# Nanobody designs against an Aha1-like domain protein

The target was the Activator of Hsp90 ATPase homologue 1/2-like C-terminal domain-containing protein from Acidimicrobiales.

Target sequence: MSTFPSTPTGRVVTTGAGARLVIERTFKASIEDVWASLTEPDRLARWYGTLVGAARPGETVMVTMTAEEDAVAEPARILACDPPHRFVVEVGVQDPPWHLSVDLVETEGVTTMTFVQTLTDDVDVSDVGPGWEFYADRLTAALSGGVMPDWDADGYLDELSPHYARQRP

Starting nanobody, numbered sequentially along the chain: QVQLQESGGGLVQPGGSLRLSCAASGDVLRFKTIGWYRQSPGKQRELVATIKNLGPFSHVYSVKGRFTISRENAKNAWYLQMNSLKPEDTGVYYCHAEDRSDVESWGQGTQVTVSS

Predicted structure:
Amino acid sequence: MSTFPSTPTGRVVTTGAGARLVIERTFKASIEDVWASLTEPDRLARWYGTLVGAARPGETVMVTMTAEEDAVAEPARILACDPPHRFVVEVGVQDPPWHLSVDLVETEGVTTMTFVQTLTDDVDVSDVGPGWEFYADRLTAALSGGVMPDWDADGYLDELSPHYARQRP
Amino acid sequence: QVQLQESGGGLVQPGGSLRLSCAASGDVLRFKTIGWYRQSPGKQRELVATIKNLGPFSHVYSVKGRFTISRENAKNAWYLQMNSLKPEDTGVYYCHAEDRSDVESWGQGTQVTVSS
Repeated sequence: MSTFPSTPTGRVVTTGAGARLVIERTFKASIEDVWASLTEPDRLARWYGTLVGAARPGETVMVTMTAEEDAVAEPARILACDPPHRFVVEVGVQDPPWHLSVDLVETEGVTTMTFVQTLTDDVDVSDVGPGWEFYADRLTAALSGGVMPDWDADGYLDELSPHYARQRP
Repeated sequence: QVQLQESGGGLVQPGGSLRLSCAASGDVLRFKTIGWYRQSPGKQRELVATIKNLGPFSHVYSVKGRFTISRENAKNAWYLQMNSLKPEDTGVYYCHAEDRSDVESWGQGTQVTVSS
């Protein structure tokens, strides 16, 4: 019944500017519905976590990722927000913070999301890759009304780490 | 139960730096908690720094800003970078891991001595 984890869609792309984790997903949903799931507190709460604060460029919101045991609120500084197409955030108190971007494009009722995380030397893609695949599967479930994956029971780390370990920059 | 082995301890002057390493005999990704503890003379063992993987993403905690924990999953290792060392940091430092079945593993310890 469960088809989790999804076949991993993520890949590591290396350029002169450095390495990036790129995950591309499609949803049978409008760009407005996907954007709402990524940005509205009530929608985020279904799959990602709680969001507190004003989500405007230059502002910082506080996010608690509620699928994480012992999660604490983390700052997310909004670097760019162009509804319903793109946002860019820096997340966490570590130095450097995680730099994340999302781009949305809709064609004929299907929305493509491109998620990008900049990979710094302190970030192991075999850690963050499986995590983002998990949250992407949760977003799919929230948009479709389907069953939510379970991080442990569905074996995300063990199933997906080899895919990302082979791509370490 | 995996084997853990510390290295990198030694004698250092105040203000100096040391980097401790912990090598694990098994896959580090299987641990829900990895970390460093220390035991100063006459005191109980205390947490220094930890990385917890209780879900999709890890949470890093360090008791002192001068100390930084990091890990290198490809090498099954984690580290403690200790900067601006003080005599009060003298003690035996232990690496520690706990797997998802709550089984703990400890290293044998490495001595750090900070003296002028």

All structures, and all gains or losses in affinity, were computed rather than measured.

## Design 1: Phe57Arg

The starting nanobody served as the first reference. Its CDR2 residue Phe57, here changed to arginine, lay against target Met65, Glu68, Trp98, Val128, Gly131, Trp132 and Tyr135, with a backbone hydrogen bond to Glu68. The edit was predicted to destabilize the complex. No reliable binding mode emerged, perhaps because nothing in this background compensated for removing a ring from that largely hydrophobic pocket.

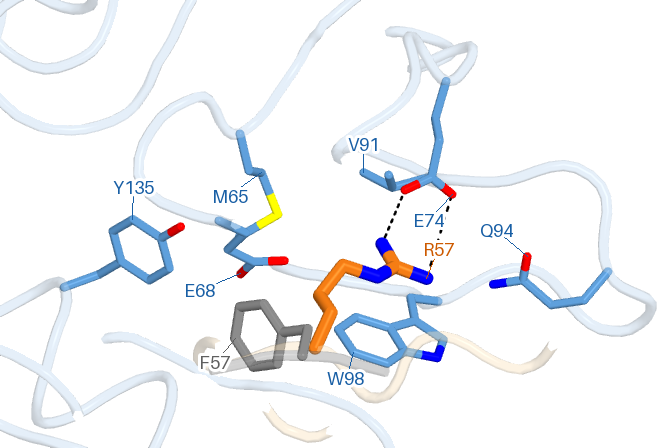
Phe57Arg near target Met65, Glu68, Glu74 and Trp98, with the old side chain gray, the new one orange and target residues blue. These views use one predicted model apiece and draw its polar contacts as dashes; the text follows the consensus of the predictions, so the two can differ.

## Design 2: Pro56Phe

Phenylalanine replaced the neighboring binder residue Pro56, which rested on target Glu68, Phe134, Tyr135 and Trp151. This was expected to reduce affinity. The variant could not be placed with confidence; proline's compact, backbone-restraining ring may have mattered more than added aromatic surface.

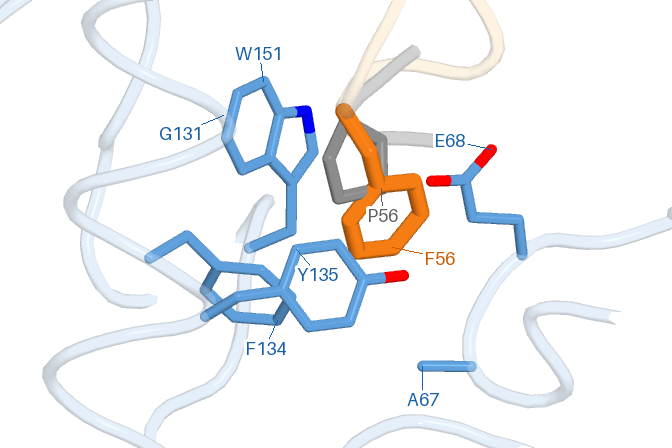
Pro56Phe with target Glu68, Phe134, Tyr135 and Trp151.

## Design 3: Phe57Ile

Isoleucine was substituted for Phe57, the binder ring lodged among target Met65, Trp98, Trp132 and Tyr135. A large loss of affinity was predicted. The binding mode was uncertain, suggesting that hydrophobicity alone was insufficient and that a β-branched side chain suited the site poorly.

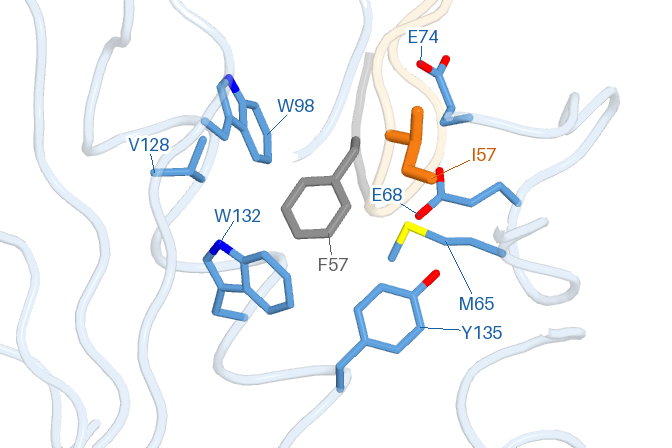
Pro56's neighbor edited as Phe57Ile, laid onto the reference pose, with target Met65, Trp98, Trp132 and Tyr135.

## Design 4: Pro56Asn

Binder Pro56, beside the target's aromatic Phe134, Tyr135 and Trp151, became asparagine. The complex was predicted to be strongly destabilized. No dependable pose was found. Like phenylalanine, asparagine would have loosened the backbone, and it also offered a polar amide to a mostly nonpolar surface.

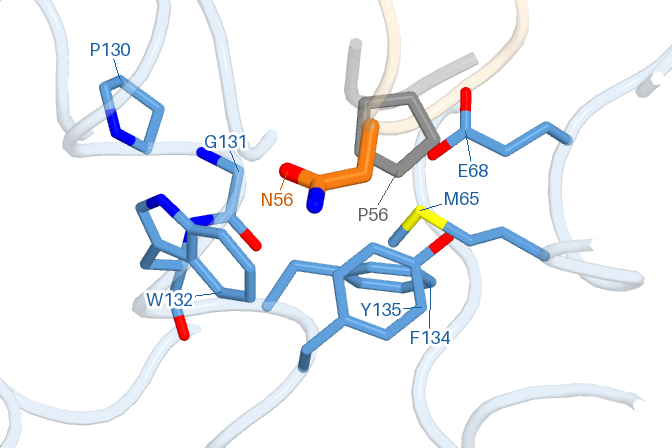
Pro56Asn, laid onto the reference pose, with target Glu68, Phe134 and Tyr135.

## Design 5: Phe57Tyr and His59Phe

This design added a hydroxyl to the binder's pocket-filling Phe57 and replaced His59, which only grazed target Glu68, Glu69 and Glu74. Together, the edits were expected to reduce affinity sharply. The pose was unresolved. Burying a hydroxyl or losing a polar group near the glutamates could each have been costly, but their effects could not be separated.

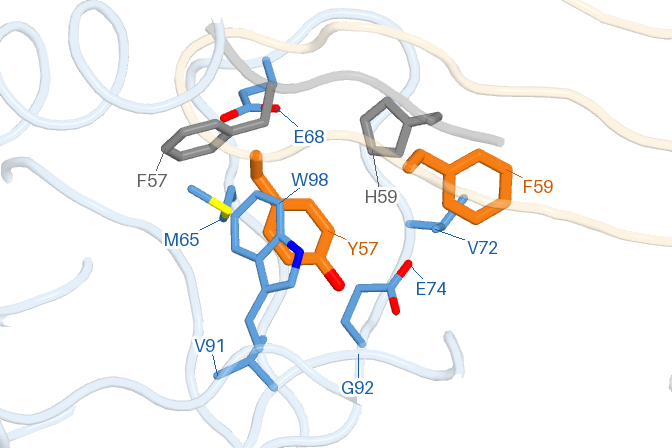
Phe57Tyr and His59Phe with target Met65, Glu68, Glu74 and Trp98.

## Design 6: Asn53Arg

Arginine was introduced at Asn53, a CDR2 residue without persistent target contacts. The edit was predicted to stabilize the complex greatly, and this design became the reference.

Arg53 formed a salt bridge with target Asp127 and lay against Leu157. Binder Leu54 gained a main-chain hydrogen bond with the backbone of target Glu69, and the Gly55 backbone bonded to target Trp151, while binder Asn73 lost its hydrogen bond to Asp127. The long, cationic side chain probably reached an acidic partner that asparagine could not, helping to seat the loop.

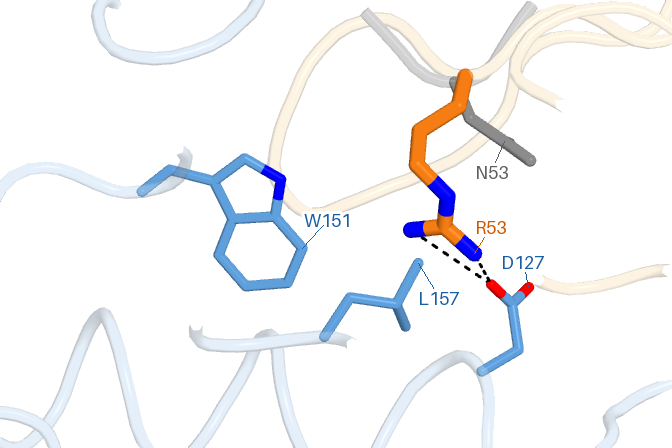
Asn53Arg with target Asp127, Trp151 and Leu157.

## Design 7: Phe57Leu and Arg100Ile

Leucine replaced Phe57 in the target's hydrophobic pocket, and isoleucine replaced CDR3 Arg100, which formed a salt bridge with target Asp158. The pair was expected to reduce affinity.

Leu57 preserved most of the pocket contacts, but Ile100 made no lasting contact. Binder Arg53 left target Leu157 and Gly55 lost its bond to Trp151, although binder His59 and Val60 gained contacts with target Glu68 and Gln94, respectively. Either the smaller pocket residue or the loss of polar contact at position 100 might have been responsible.

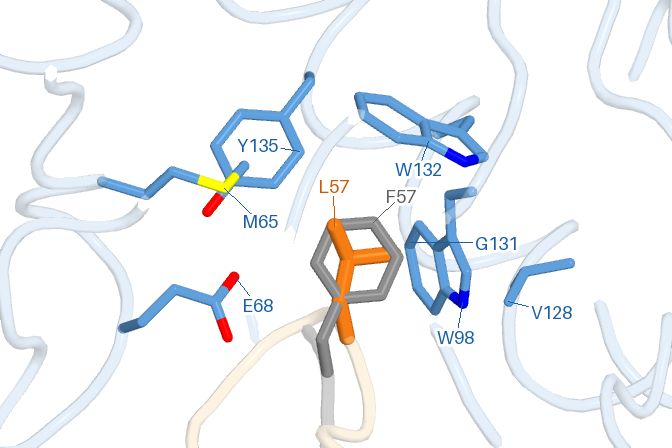
Phe57Leu with target Met65, Trp98, Val128, Trp132 and Tyr135.

## Design 8: Arg53Ile

Binder Arg53, which paired with target Asp127 and touched Leu157, was changed to isoleucine. Predicted affinity fell steeply. The variant had no well-defined pose. Since both asparagine and isoleucine fared much worse than arginine, this position appeared to need reach and positive charge.

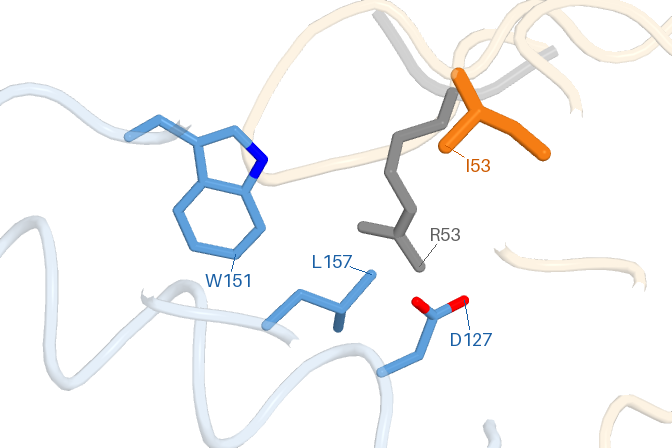
Arg53Ile with target Asp127, Trp151 and Leu157.

## Design 9: Ser58Tyr

Tyrosine took the place of CDR2 Ser58, which made only marginal contact with target Asp127. The change was predicted to destabilize the complex. Tyr58 rested against Asp127, and binder Leu54 and His59 gained contacts with target Glu68. These additions did not explain the result, though a bulky ring may have been a poor neighbor for an aspartate already engaged in salt bridges.

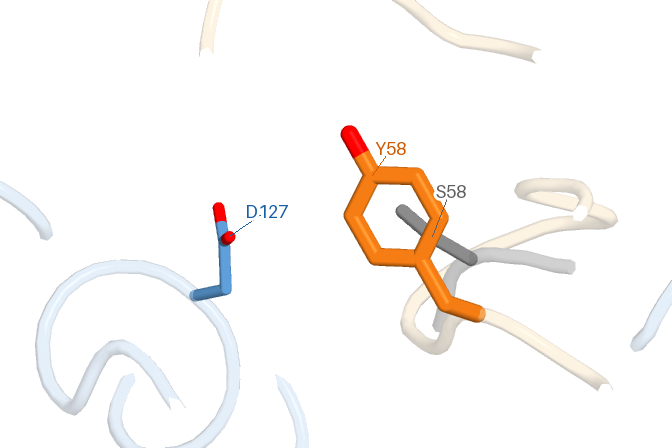
Ser58Tyr with target Asp127.

## Design 10: Leu54Tyr

Binder Leu54, which touched target Glu69 and shared a backbone hydrogen bond with it, became tyrosine. Reduced affinity was expected. Tyr54 spread across the target's acidic loop from Glu68 to Asp70, but the bond to Glu69 disappeared, as did that between the binder's Phe57 backbone and target Glu68. The larger ring apparently gained surface at the expense of backbone pairing.

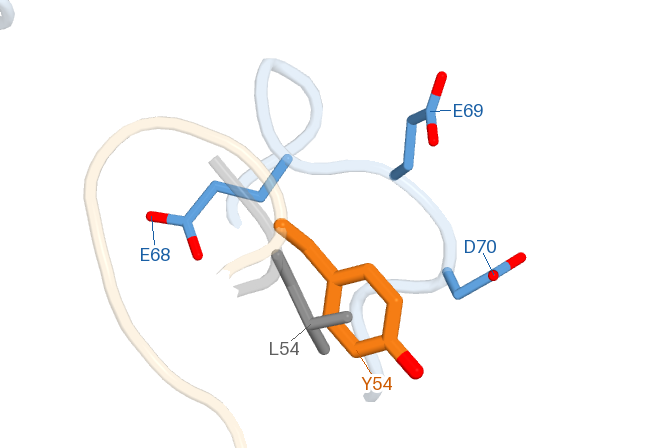
Leu54Tyr with target Glu68, Glu69 and Asp70.

## Design 11: Phe57Arg

Arginine was tried again at position 57, now alongside Arg53, where binder Phe57 still filled the pocket lined by target Met65, Trp98 and Trp132. This time the edit was expected to enhance affinity, and the design became the reference.

The nanobody shifted. Arg57 formed a salt bridge with target Glu74 and lay against Trp98, while binder Pro56 moved away from target Glu68 into the vacated pocket. Binder Leu29 reached target Ser161, Lys32 paired with target Asp152, and Arg53 bonded to the backbone of target Ser126. The backbone bonds of binder Leu54 and Gly55 were lost. Because the same edit had been unfavorable in the starting nanobody, Arg53 probably supplied the anchorage that made this rearrangement worthwhile.

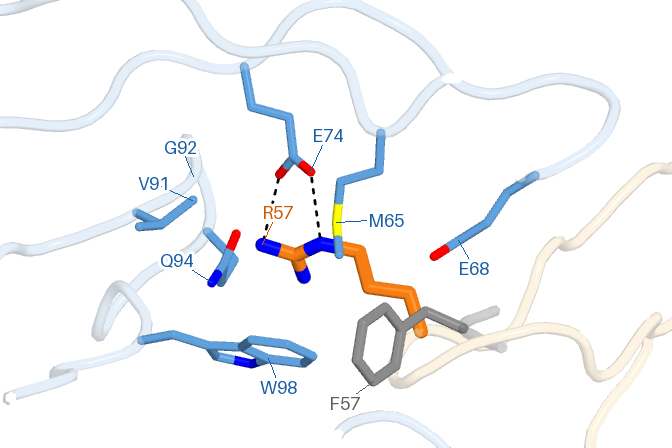
Phe57Arg with target Met65, Glu74, Gln94 and Trp98.

## Design 12: Lys52Tyr

CDR2 Lys52, in slight contact with target Asp70, was replaced by tyrosine. The prediction was a less stable complex. Tyr52 found no consistent partner, and the pose moved again, removing the newly acquired contacts of binder Leu29, Lys32 and Arg53. A positive charge near the target's acidic loop may have helped orient the nanobody despite little direct contact.

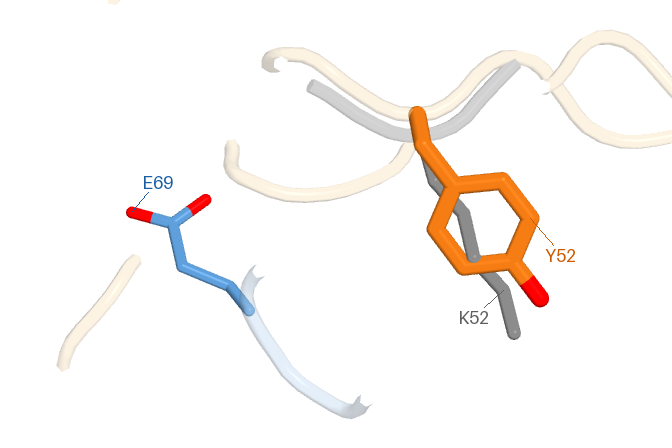
Lys52Tyr near target Glu69, with the old binder laid onto the new pose.

## Design 13: Pro56Val

Valine replaced binder Pro56, which now sat among target Met65, Trp98, Val128, Gly131, Trp132 and Tyr135. This was expected to reduce affinity severely. No trustworthy pose resulted. As even a small hydrophobic substitute fared poorly, proline's ring shape and backbone constraint seemed the likeliest requirements.

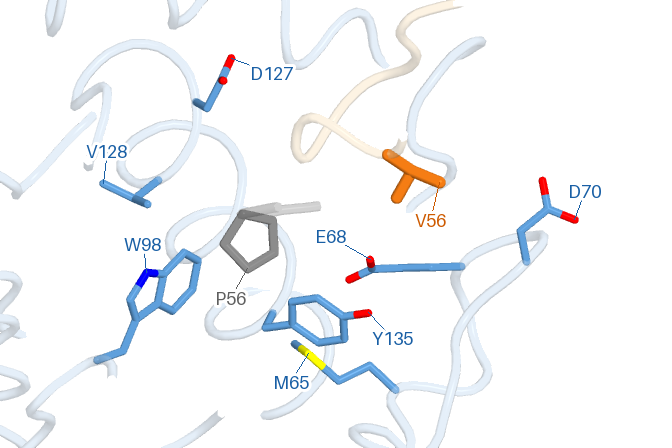
Pro56Val, laid onto the reference pose, with target Met65, Trp98, Val128 and Tyr135.

## Design 14: Arg30Asn

In CDR1, Arg30 formed a salt bridge with target Asp158 and was changed to asparagine. Marked destabilization of the complex was predicted. The binding mode became uncertain, plausibly because the short, neutral amide could not maintain this electrostatic anchor.

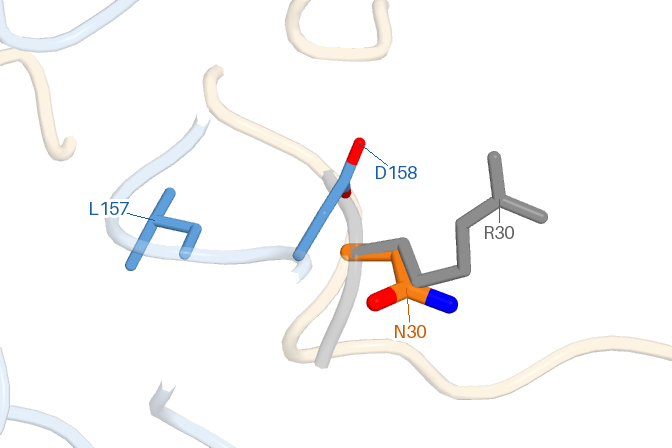
Arg30Asn, laid onto the reference pose, with target Leu157 and Asp158.

## Design 15: Leu29Ile and Arg100Gln

The edited binder residues were Leu29, which touched target Ser161, and Arg100, which paired with target Asp158, contacted Asp152 and Gly155, and bonded to the backbone of Asp152 and Ala153. The combination was expected to enhance affinity and was carried forward.

Ile29 contacted target Ser161 and Pro162 and made a backbone hydrogen bond to Ser161. Gln100 gave up the salt bridge but bonded to target Asp152 and to the backbone of Trp151, Tyr156 and Leu157. An amide that both donates and accepts hydrogen bonds may have suited this stretch, with binder Arg30 still serving Asp158. Neither edit was tested alone, so the gain could not be assigned to either.

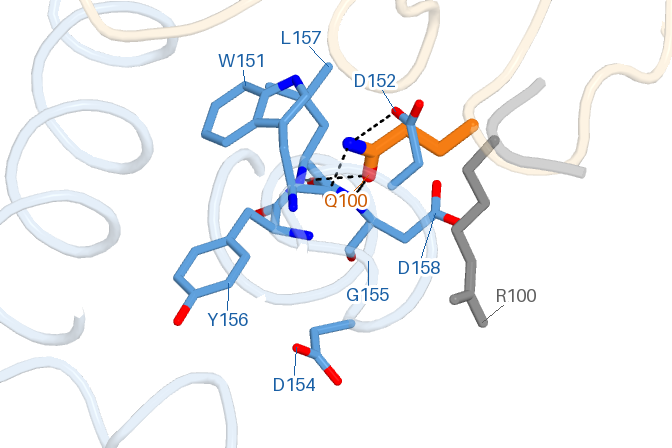
Arg100Gln with target Trp151, Asp152, Tyr156, Leu157 and Asp158.

## The resulting nanobody and the target's preferences

Design 15 was the best overall, carrying Leu29Ile, Asn53Arg, Phe57Arg and Arg100Gln. It had a confidently modelled interface and was predicted to bind far more strongly than the starting nanobody.

Final sequence: QVQLQESGGGLVQPGGSLRLSCAASGDVIRFKTIGWYRQSPGKQRELVATIKRLGPRSHVYSVKGRFTISRENAKNAWYLQMNSLKPEDTGVYYCHAEDQSDVESWGQGTQVTVSS

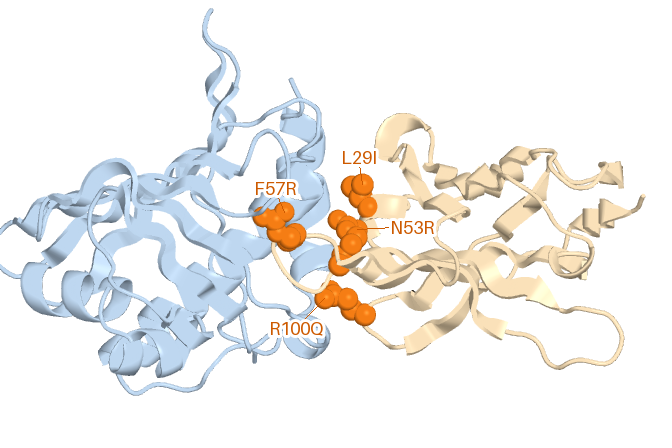
The final complex, with the target pale blue, the binder pale orange and side chains differing from the start as orange spheres.

The predictions favored a hydrophobic anchor surrounded by basic residues. Binder Pro56 filled the pocket between the target's strand residues Met65 and Trp98 and its helix from Val128 to Tyr135. Around it, binder Arg53 and framework Arg71 paired with target Asp127, Arg30 with Asp158, Lys32 with Asp152, and Lys52 with Asp70. Arginine at binder position 57 reached target Glu74, but was favored only once Arg53 was present; before that, phenylalanine was preferred. Isoleucine at 29 and hydrogen-bonding glutamine at 100 were favored as a pair.

The predictions argued against replacing binder Pro56, removing the positive charge at 30, 52 or 53, and placing bulky tyrosines at 54 or 58. Well-placed charges and backbone hydrogen bonds appeared to serve this target better than added aromatic surface.